An acidic surface is a tricky thing to grip. Its carboxylates are comfortable in water, so a binder that covers them has to replace the hydrogen bonds they give up. The site here, on a recombinase family protein from a Planctomycetaceae bacterium, is mostly helical and mixes aspartates with arginines and hydrophobic patches.

Target sequence: MNHKQPIRPAIYVRASSKGPVGTGAIASQVDALRARIRQDDLVLEGSFCFIDEGASGISSHRPALDRLRDQVAMGAVDRIYVHSPDRLAWNRDDYVLIIDDFQHFGIEIIFIDQALKGGPVEKPL

Starting minibinder, 81 residues: SERARYREYLRHLREQLKQGLREAVRRHGLPVSDAEIEALVSDEGFDPDSPALRELVRYLPPAYQNLYRQVRRFYHKYIAQ

A model of the two together, with the target as the first chain:
């Protein structure tokens, strides 16, 4: 047995709407991200599903993203799955700061909207 | 150690914040030196709630204002008693 630790994935999901429409959009994103994690032969623990509901872009508050960043800083995450870049960040400045944070800790980020079969699209330098 | 990782992360966030503050000072022509900015975000005696830092944050773009809130949150949750 010479296999190292398995990759520890997390998902991040954001929906702008509240109520049944927002709940459905969240569920759809979670299902797609879980399917992609399964395709990558990884196991997602339930506590590593980070969801921000009602974050429409008029609000900067993202408590689940904050908690995800905490887990990254603690060394608990190796790869983050997100549907698309606009689910992760409000704009380019926000995107650059978030990516720089994850890149500092060597985190791989997968955006599933850009590739069906798991080719990484955004990777730390 | 866990404590060392928390301090490293806060240091990383403070470096990002410093970059934003320097750009804001330059952009708005504020009478604040690089040395003063360094002092506000330095590891030694760092106070994320200092009035001087709060005032400068007002000149930051929204993404950097979010970064400042994250710095405050992380400091109070994992660093301060």

The binder meets the site with helices 1 and 4. Each candidate mutates the best design so far, called the template. All structures and effects on binding are computed estimates, untested by experiment.

## Candidate 1: E2→R and Q19→R

Both binder residues sit on helix 1 without steady target contact. The predicted effect of these mutations is a tighter hold, and this becomes the template. R2 remains free, while R19 forms a salt bridge with the target's D100. That pairing may explain the gain, though neither mutation is tested alone.

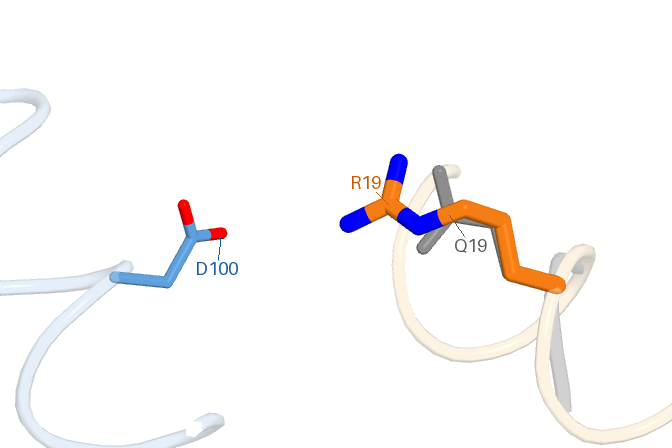
Q19→R beside the target's D100, with the old side chain gray, the new one orange and target residues blue. Each close-up shows one of several predicted models, with close polar atoms joined by dashes; the discussion ignores those that don't recur across predictions.

## Candidate 2: Y64→Q and R73→Q

On binder helix 4, Y64 rests against the target's L97, and R73 forms salt bridges with its D66 and D70. With glutamine at both, predicted binding falls sharply, so the template stays. The model cannot place this binder reliably. Losing hydrophobic packing, positive charge or both could be responsible.

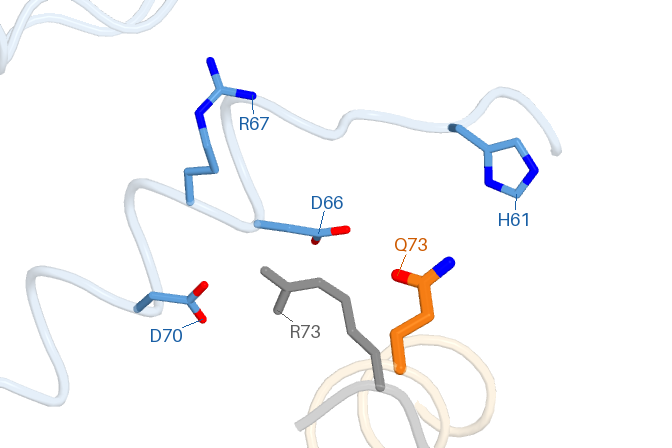
R73→Q with the target's H61, D66, R67 and D70.

## Candidate 3: P62→A and A63→P

Also on helix 4, P62 touches the target's loop residue I58, and A63 lies against its D93 and D94. Following the swap, the binder is expected to bind more weakly, and the template is kept. Those contacts survive and P63 also reaches I58, so the contacts don't explain the loss.

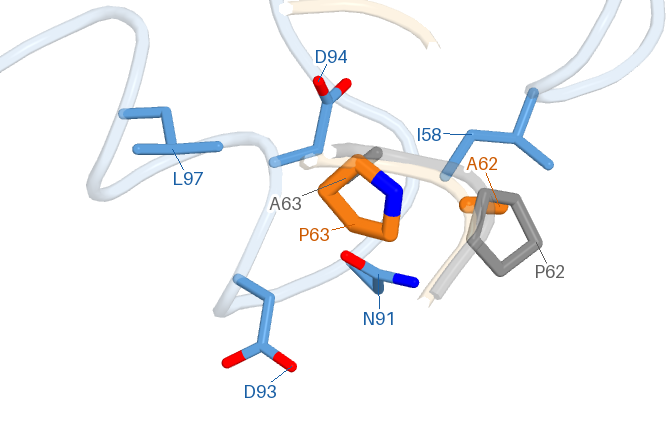
P62→A and A63→P near the target's I58, D93 and D94.

## Candidate 4: E8→K

The binder's E8, on helix 1, hydrogen-bonds to the target's H104 and leans on its F105. Against the template, the variant ties on predicted affinity and is not adopted. Lysine retains only the F105 contact, suggesting that the hydrogen bond contributes little.

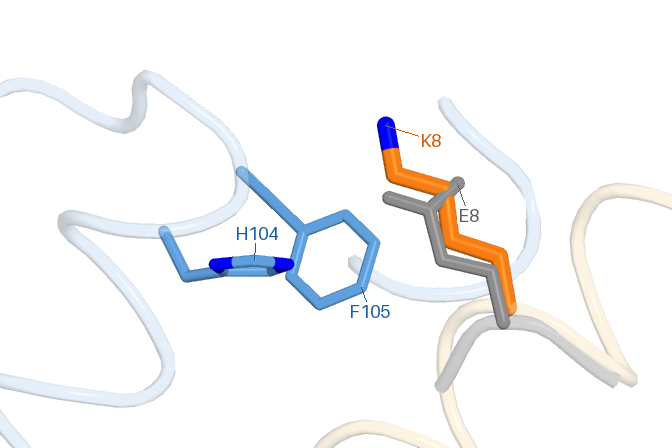
E8→K beside the target's H104 and F105.

## Candidate 5: Y9→W

Y9 on helix 1 nestles against the target's A73, D101 and F105 and hydrogen-bonds to D101. In the tryptophan variant, the modeled association is weaker, so tyrosine stays. The larger ring also reaches the target's R69, V72 and F102, but the D101 hydrogen bond disappears, as do some contacts elsewhere. Extra surface apparently cannot replace a well-placed hydroxyl.

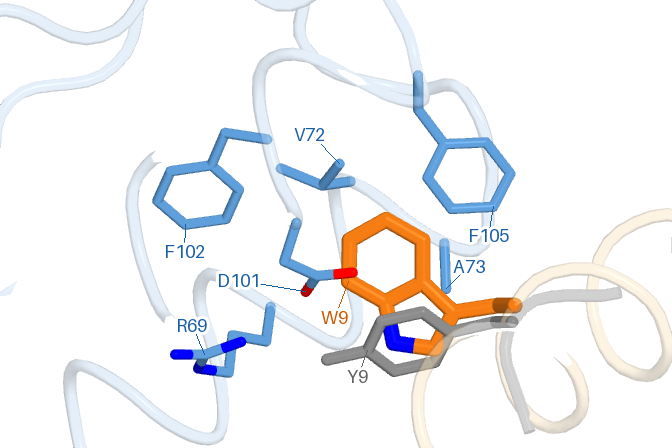
Y9→W among the target's R69, V72, A73, D101, F102 and F105.

## Candidate 6: Q16→W and K77→I

Q16 on helix 1 touches the target's L97 and hydrogen-bonds to its backbone and to D100. K77 on helix 4 pairs with the target's D70. These mutations make the binder less sticky in the model and are dropped. W16 contacts V96, L97 and D100 but loses the backbone bond, while I77 has no steady partner. Either lost polar link could matter.

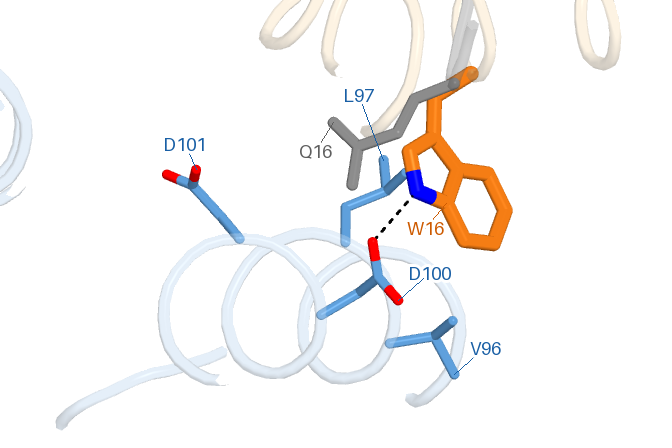
Q16→W beside the target's V96, L97, D100 and D101.

## Candidate 7: Q70→Y

The binder's Q70, on helix 4, touches and hydrogen-bonds to the target's R69. With tyrosine here, the predicted grip tightens, giving a new template. The ring lies against the target's D66 and R69, and the residue hydrogen-bonds to its D70, backbone included. Combining a broad face with a polar tip probably suits this charged patch, even though the binder's E8 loses its contacts.

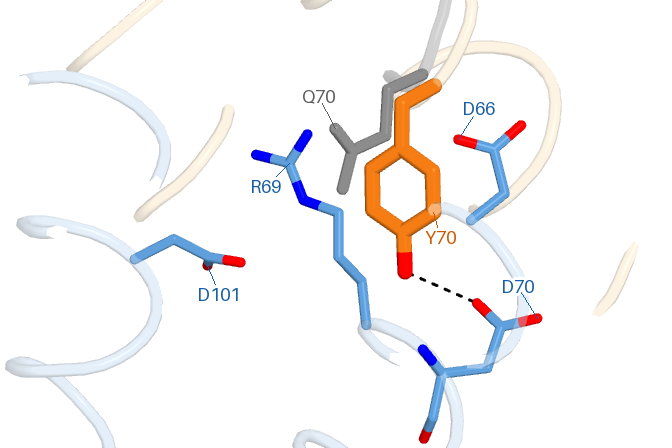
Q70→Y with the target's D66, R69, D70 and D101.

## Candidate 8: E38→D and R69→L

E38 on helix 2 has no steady target contact, and the binder's R69 on helix 4 only grazes the target's S59. Predicted binding goes down, and the template stands. Neither new residue engages the target, but the binder's R73 loses its packing against D66 and its salt bridge to D70. The cost may therefore be indirect.

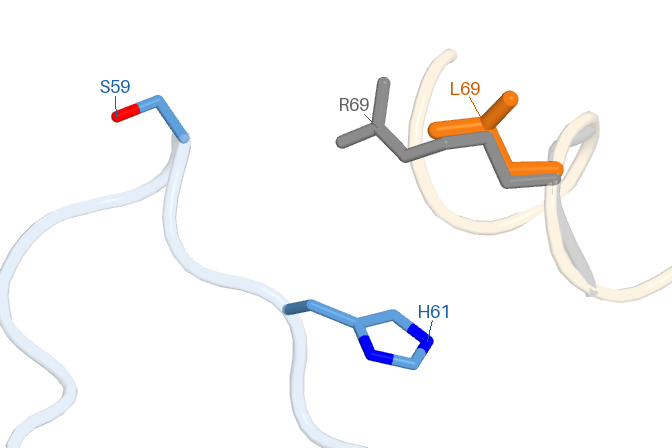
The binder's R69→L near the target's S59 and H61.

## Candidate 9: R5→H, Y70→F and F74→Y

R5 on helix 1 hydrogen-bonds to the backbone of the target's V72 and A73 and touches its A73, M74 and F105. On helix 4, Y70 bonds to the target's D70, while F74 brushes its D70 and A73. After these mutations, computed binding is weaker, and none is kept. H5 reaches only A73, F70 loses the hydrogen bonds, and Y74 remains marginal. Shorter reach and the missing hydroxyl are both plausible causes.

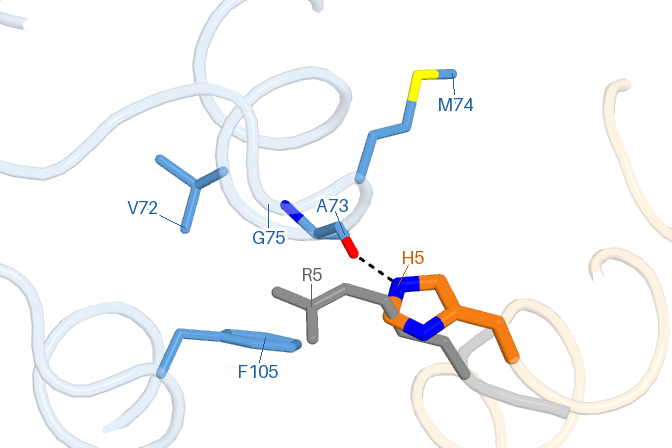
R5→H with the target's V72, A73, M74, G75 and F105.

## Candidate 10: Y6→I and D43→E

The binder's Y6, on helix 1, touches the target's M74, while its loop residue D43 has no steady partner. The variant draws level on predicted affinity, leaving the template in place. I6 still meets M74 and E43 remains free, so position 6 seems not to need a ring.

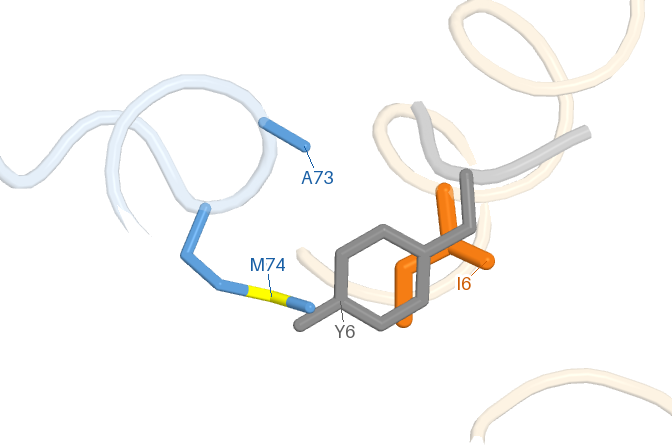
Y6→I beside the target's A73 and M74.

## Candidate 11: R5→I, A63→Y and Y78→K

The binder's R5 holds the target backbone at V72 and A73, and A63 sits against D93 and D94. Y78 on helix 4 hydrogen-bonds to the target's D70 and touches its M74. The modeled association is far weaker, and the template is unchanged. No trustworthy binding arrangement emerges. Lost hydrogen bonds or crowding at position 63 could contribute, but the causes cannot be separated.

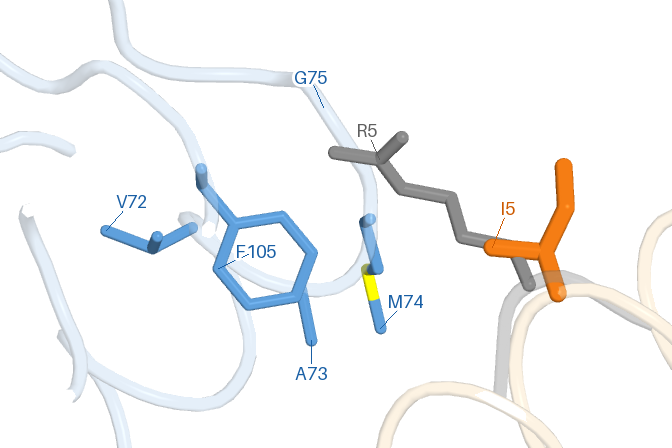
R5→I near the target's V72, A73, M74 and F105, with the variant laid onto the template's pose.

## Candidate 12: Y6→E, Q16→K and L67→E

Y6 touches the target's M74, Q16 bonds to its L97 backbone and D100, and L67 on helix 4 rests on L97. The mutations make the binder stickier in the model, and all enter the template. E6 still touches M74. K16 keeps the backbone bond and forms salt bridges with D100 and D101, while E67 pairs with the target's R69. These pairings plausibly outweigh the like charges brought together: K16 near the target's R69, and E67 near its D101.

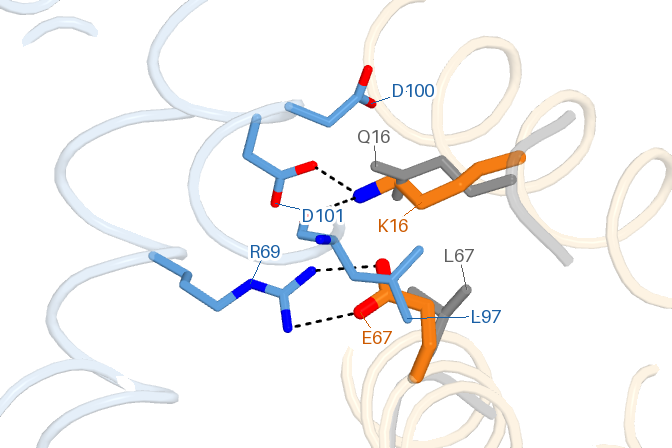
Q16→K and L67→E with the target's R69, L97, D100 and D101.

## Candidate 13: R5→V and R73→K

The binder's R5 grips the target around V72 and A73, and its R73 spans D66 and D70. The predicted hold loosens, so both arginines stay. V5 scarcely reaches A73, K73 pairs only with D66, and the binder's R69 loses its own bridge to D66. Arginine's length and branched tip may matter at either position.

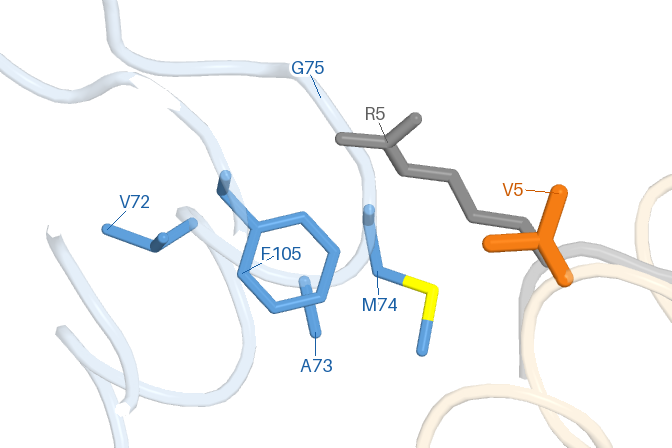
R5→V with the target's V72, A73, M74 and F105.

## Candidate 14: E67→Q and Y70→F

The binder's E67 pairs with the target's R69 close to D101, and Y70 hydrogen-bonds to the target's D70. Expected binding drops, and the template holds. Q67 trades its salt bridge for hydrogen bonds to R69 and D101, while F70 keeps its packing but loses the D70 bonds. This again hints that the hydroxyl matters, although phenylalanine is never tested alone.

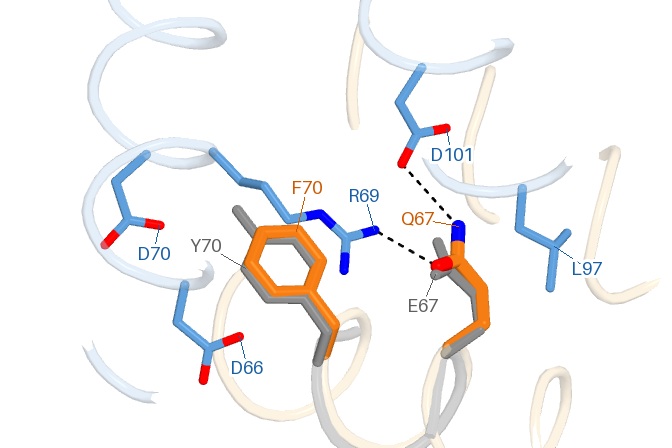
E67→Q and Y70→F with the target's D66, R69, D70 and D101.

## Candidate 15: E6→R and R19→M

On helix 1, E6 touches the target's M74, and R19 now only skims its D100. Following these mutations, the binder is predicted to bind about as strongly as before, and the template is retained. R6 still touches M74, and M19 has no steady contact. Position 6 seems tolerant of either charge, and R19 looks dispensable in this template.

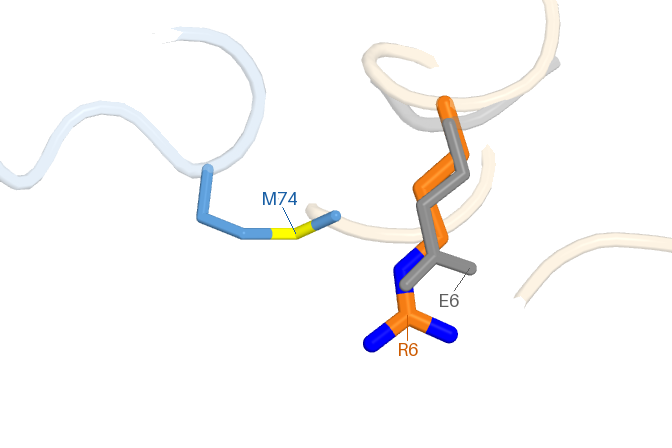
E6→R beside the target's M74.

## Candidate 16: K16→Q, R69→E and Y70→W

The binder's K16 pairs with the target's D100 and D101, its R69 pairs with D66, and its Y70 bonds to D70. The variant loses heavily on predicted affinity and is set aside. Q16 touches L97 and hydrogen-bonds to D100 without salt bridges, E69 has no steady partner, and W70 packs without hydrogen bonds. Removing positive charge from an acidic interface is a likely contributor, though no mutation can be singled out.

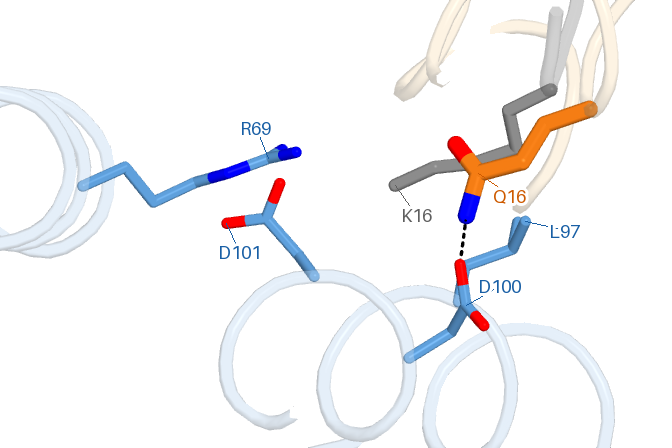
K16→Q with the target's R69, L97, D100 and D101.

## What the predictions favor

The best design is candidate 12, carrying E2→R, Y6→E, Q16→K, Q19→R, L67→E and Q70→Y. It is predicted to bind far better than the starting design, with a confidently modeled interface.

Final sequence: SRRAREREYLRHLREKLKRGLREAVRRHGLPVSDAEIEALVSDEGFDPDSPALRELVRYLPPAYQNEYRYVRRFYHKYIAQ

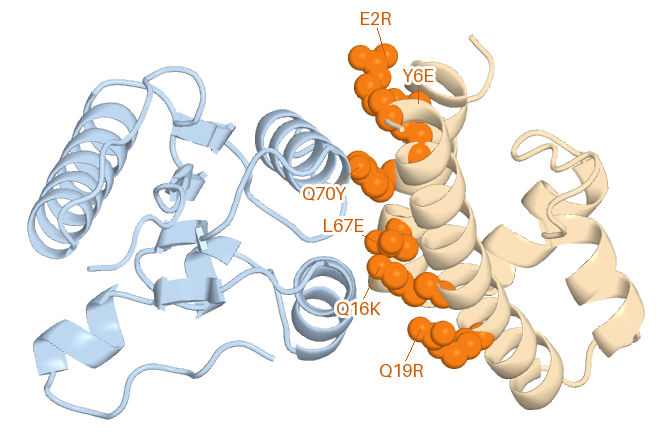
The final complex, with the target pale blue, the binder pale orange and side chains that differ from the start as orange spheres.

The predictions favor long, positive side chains facing the target's aspartates: binder K16 at D100 and D101, and binder R69, R73 and K77 along D66 and D70. The target's R69 offers a partner for an acid, supplied by binder E67. Binder R5 reaches the backbone at V72 and A73, and every candidate that shortens it is predicted to be worse. These preferences come from grouped mutations, so individual credit is uncertain.

The clearest single-mutation evidence favors tyrosine at binder positions 9 and 70, where it combines packing with hydrogen bonds to the target's D101 and D70. Binder Y78 makes similar contacts at D70 and M74, while Y64 covers L97 and the small A63 fits against D93 and D94. Binder positions 6, 8 and 19 appear more forgiving.

The predictions argue against removing positive charge near the aspartates, moving the proline at the binder's position 62, or trading a hydrogen-bonding tyrosine for a ring that only adds packing.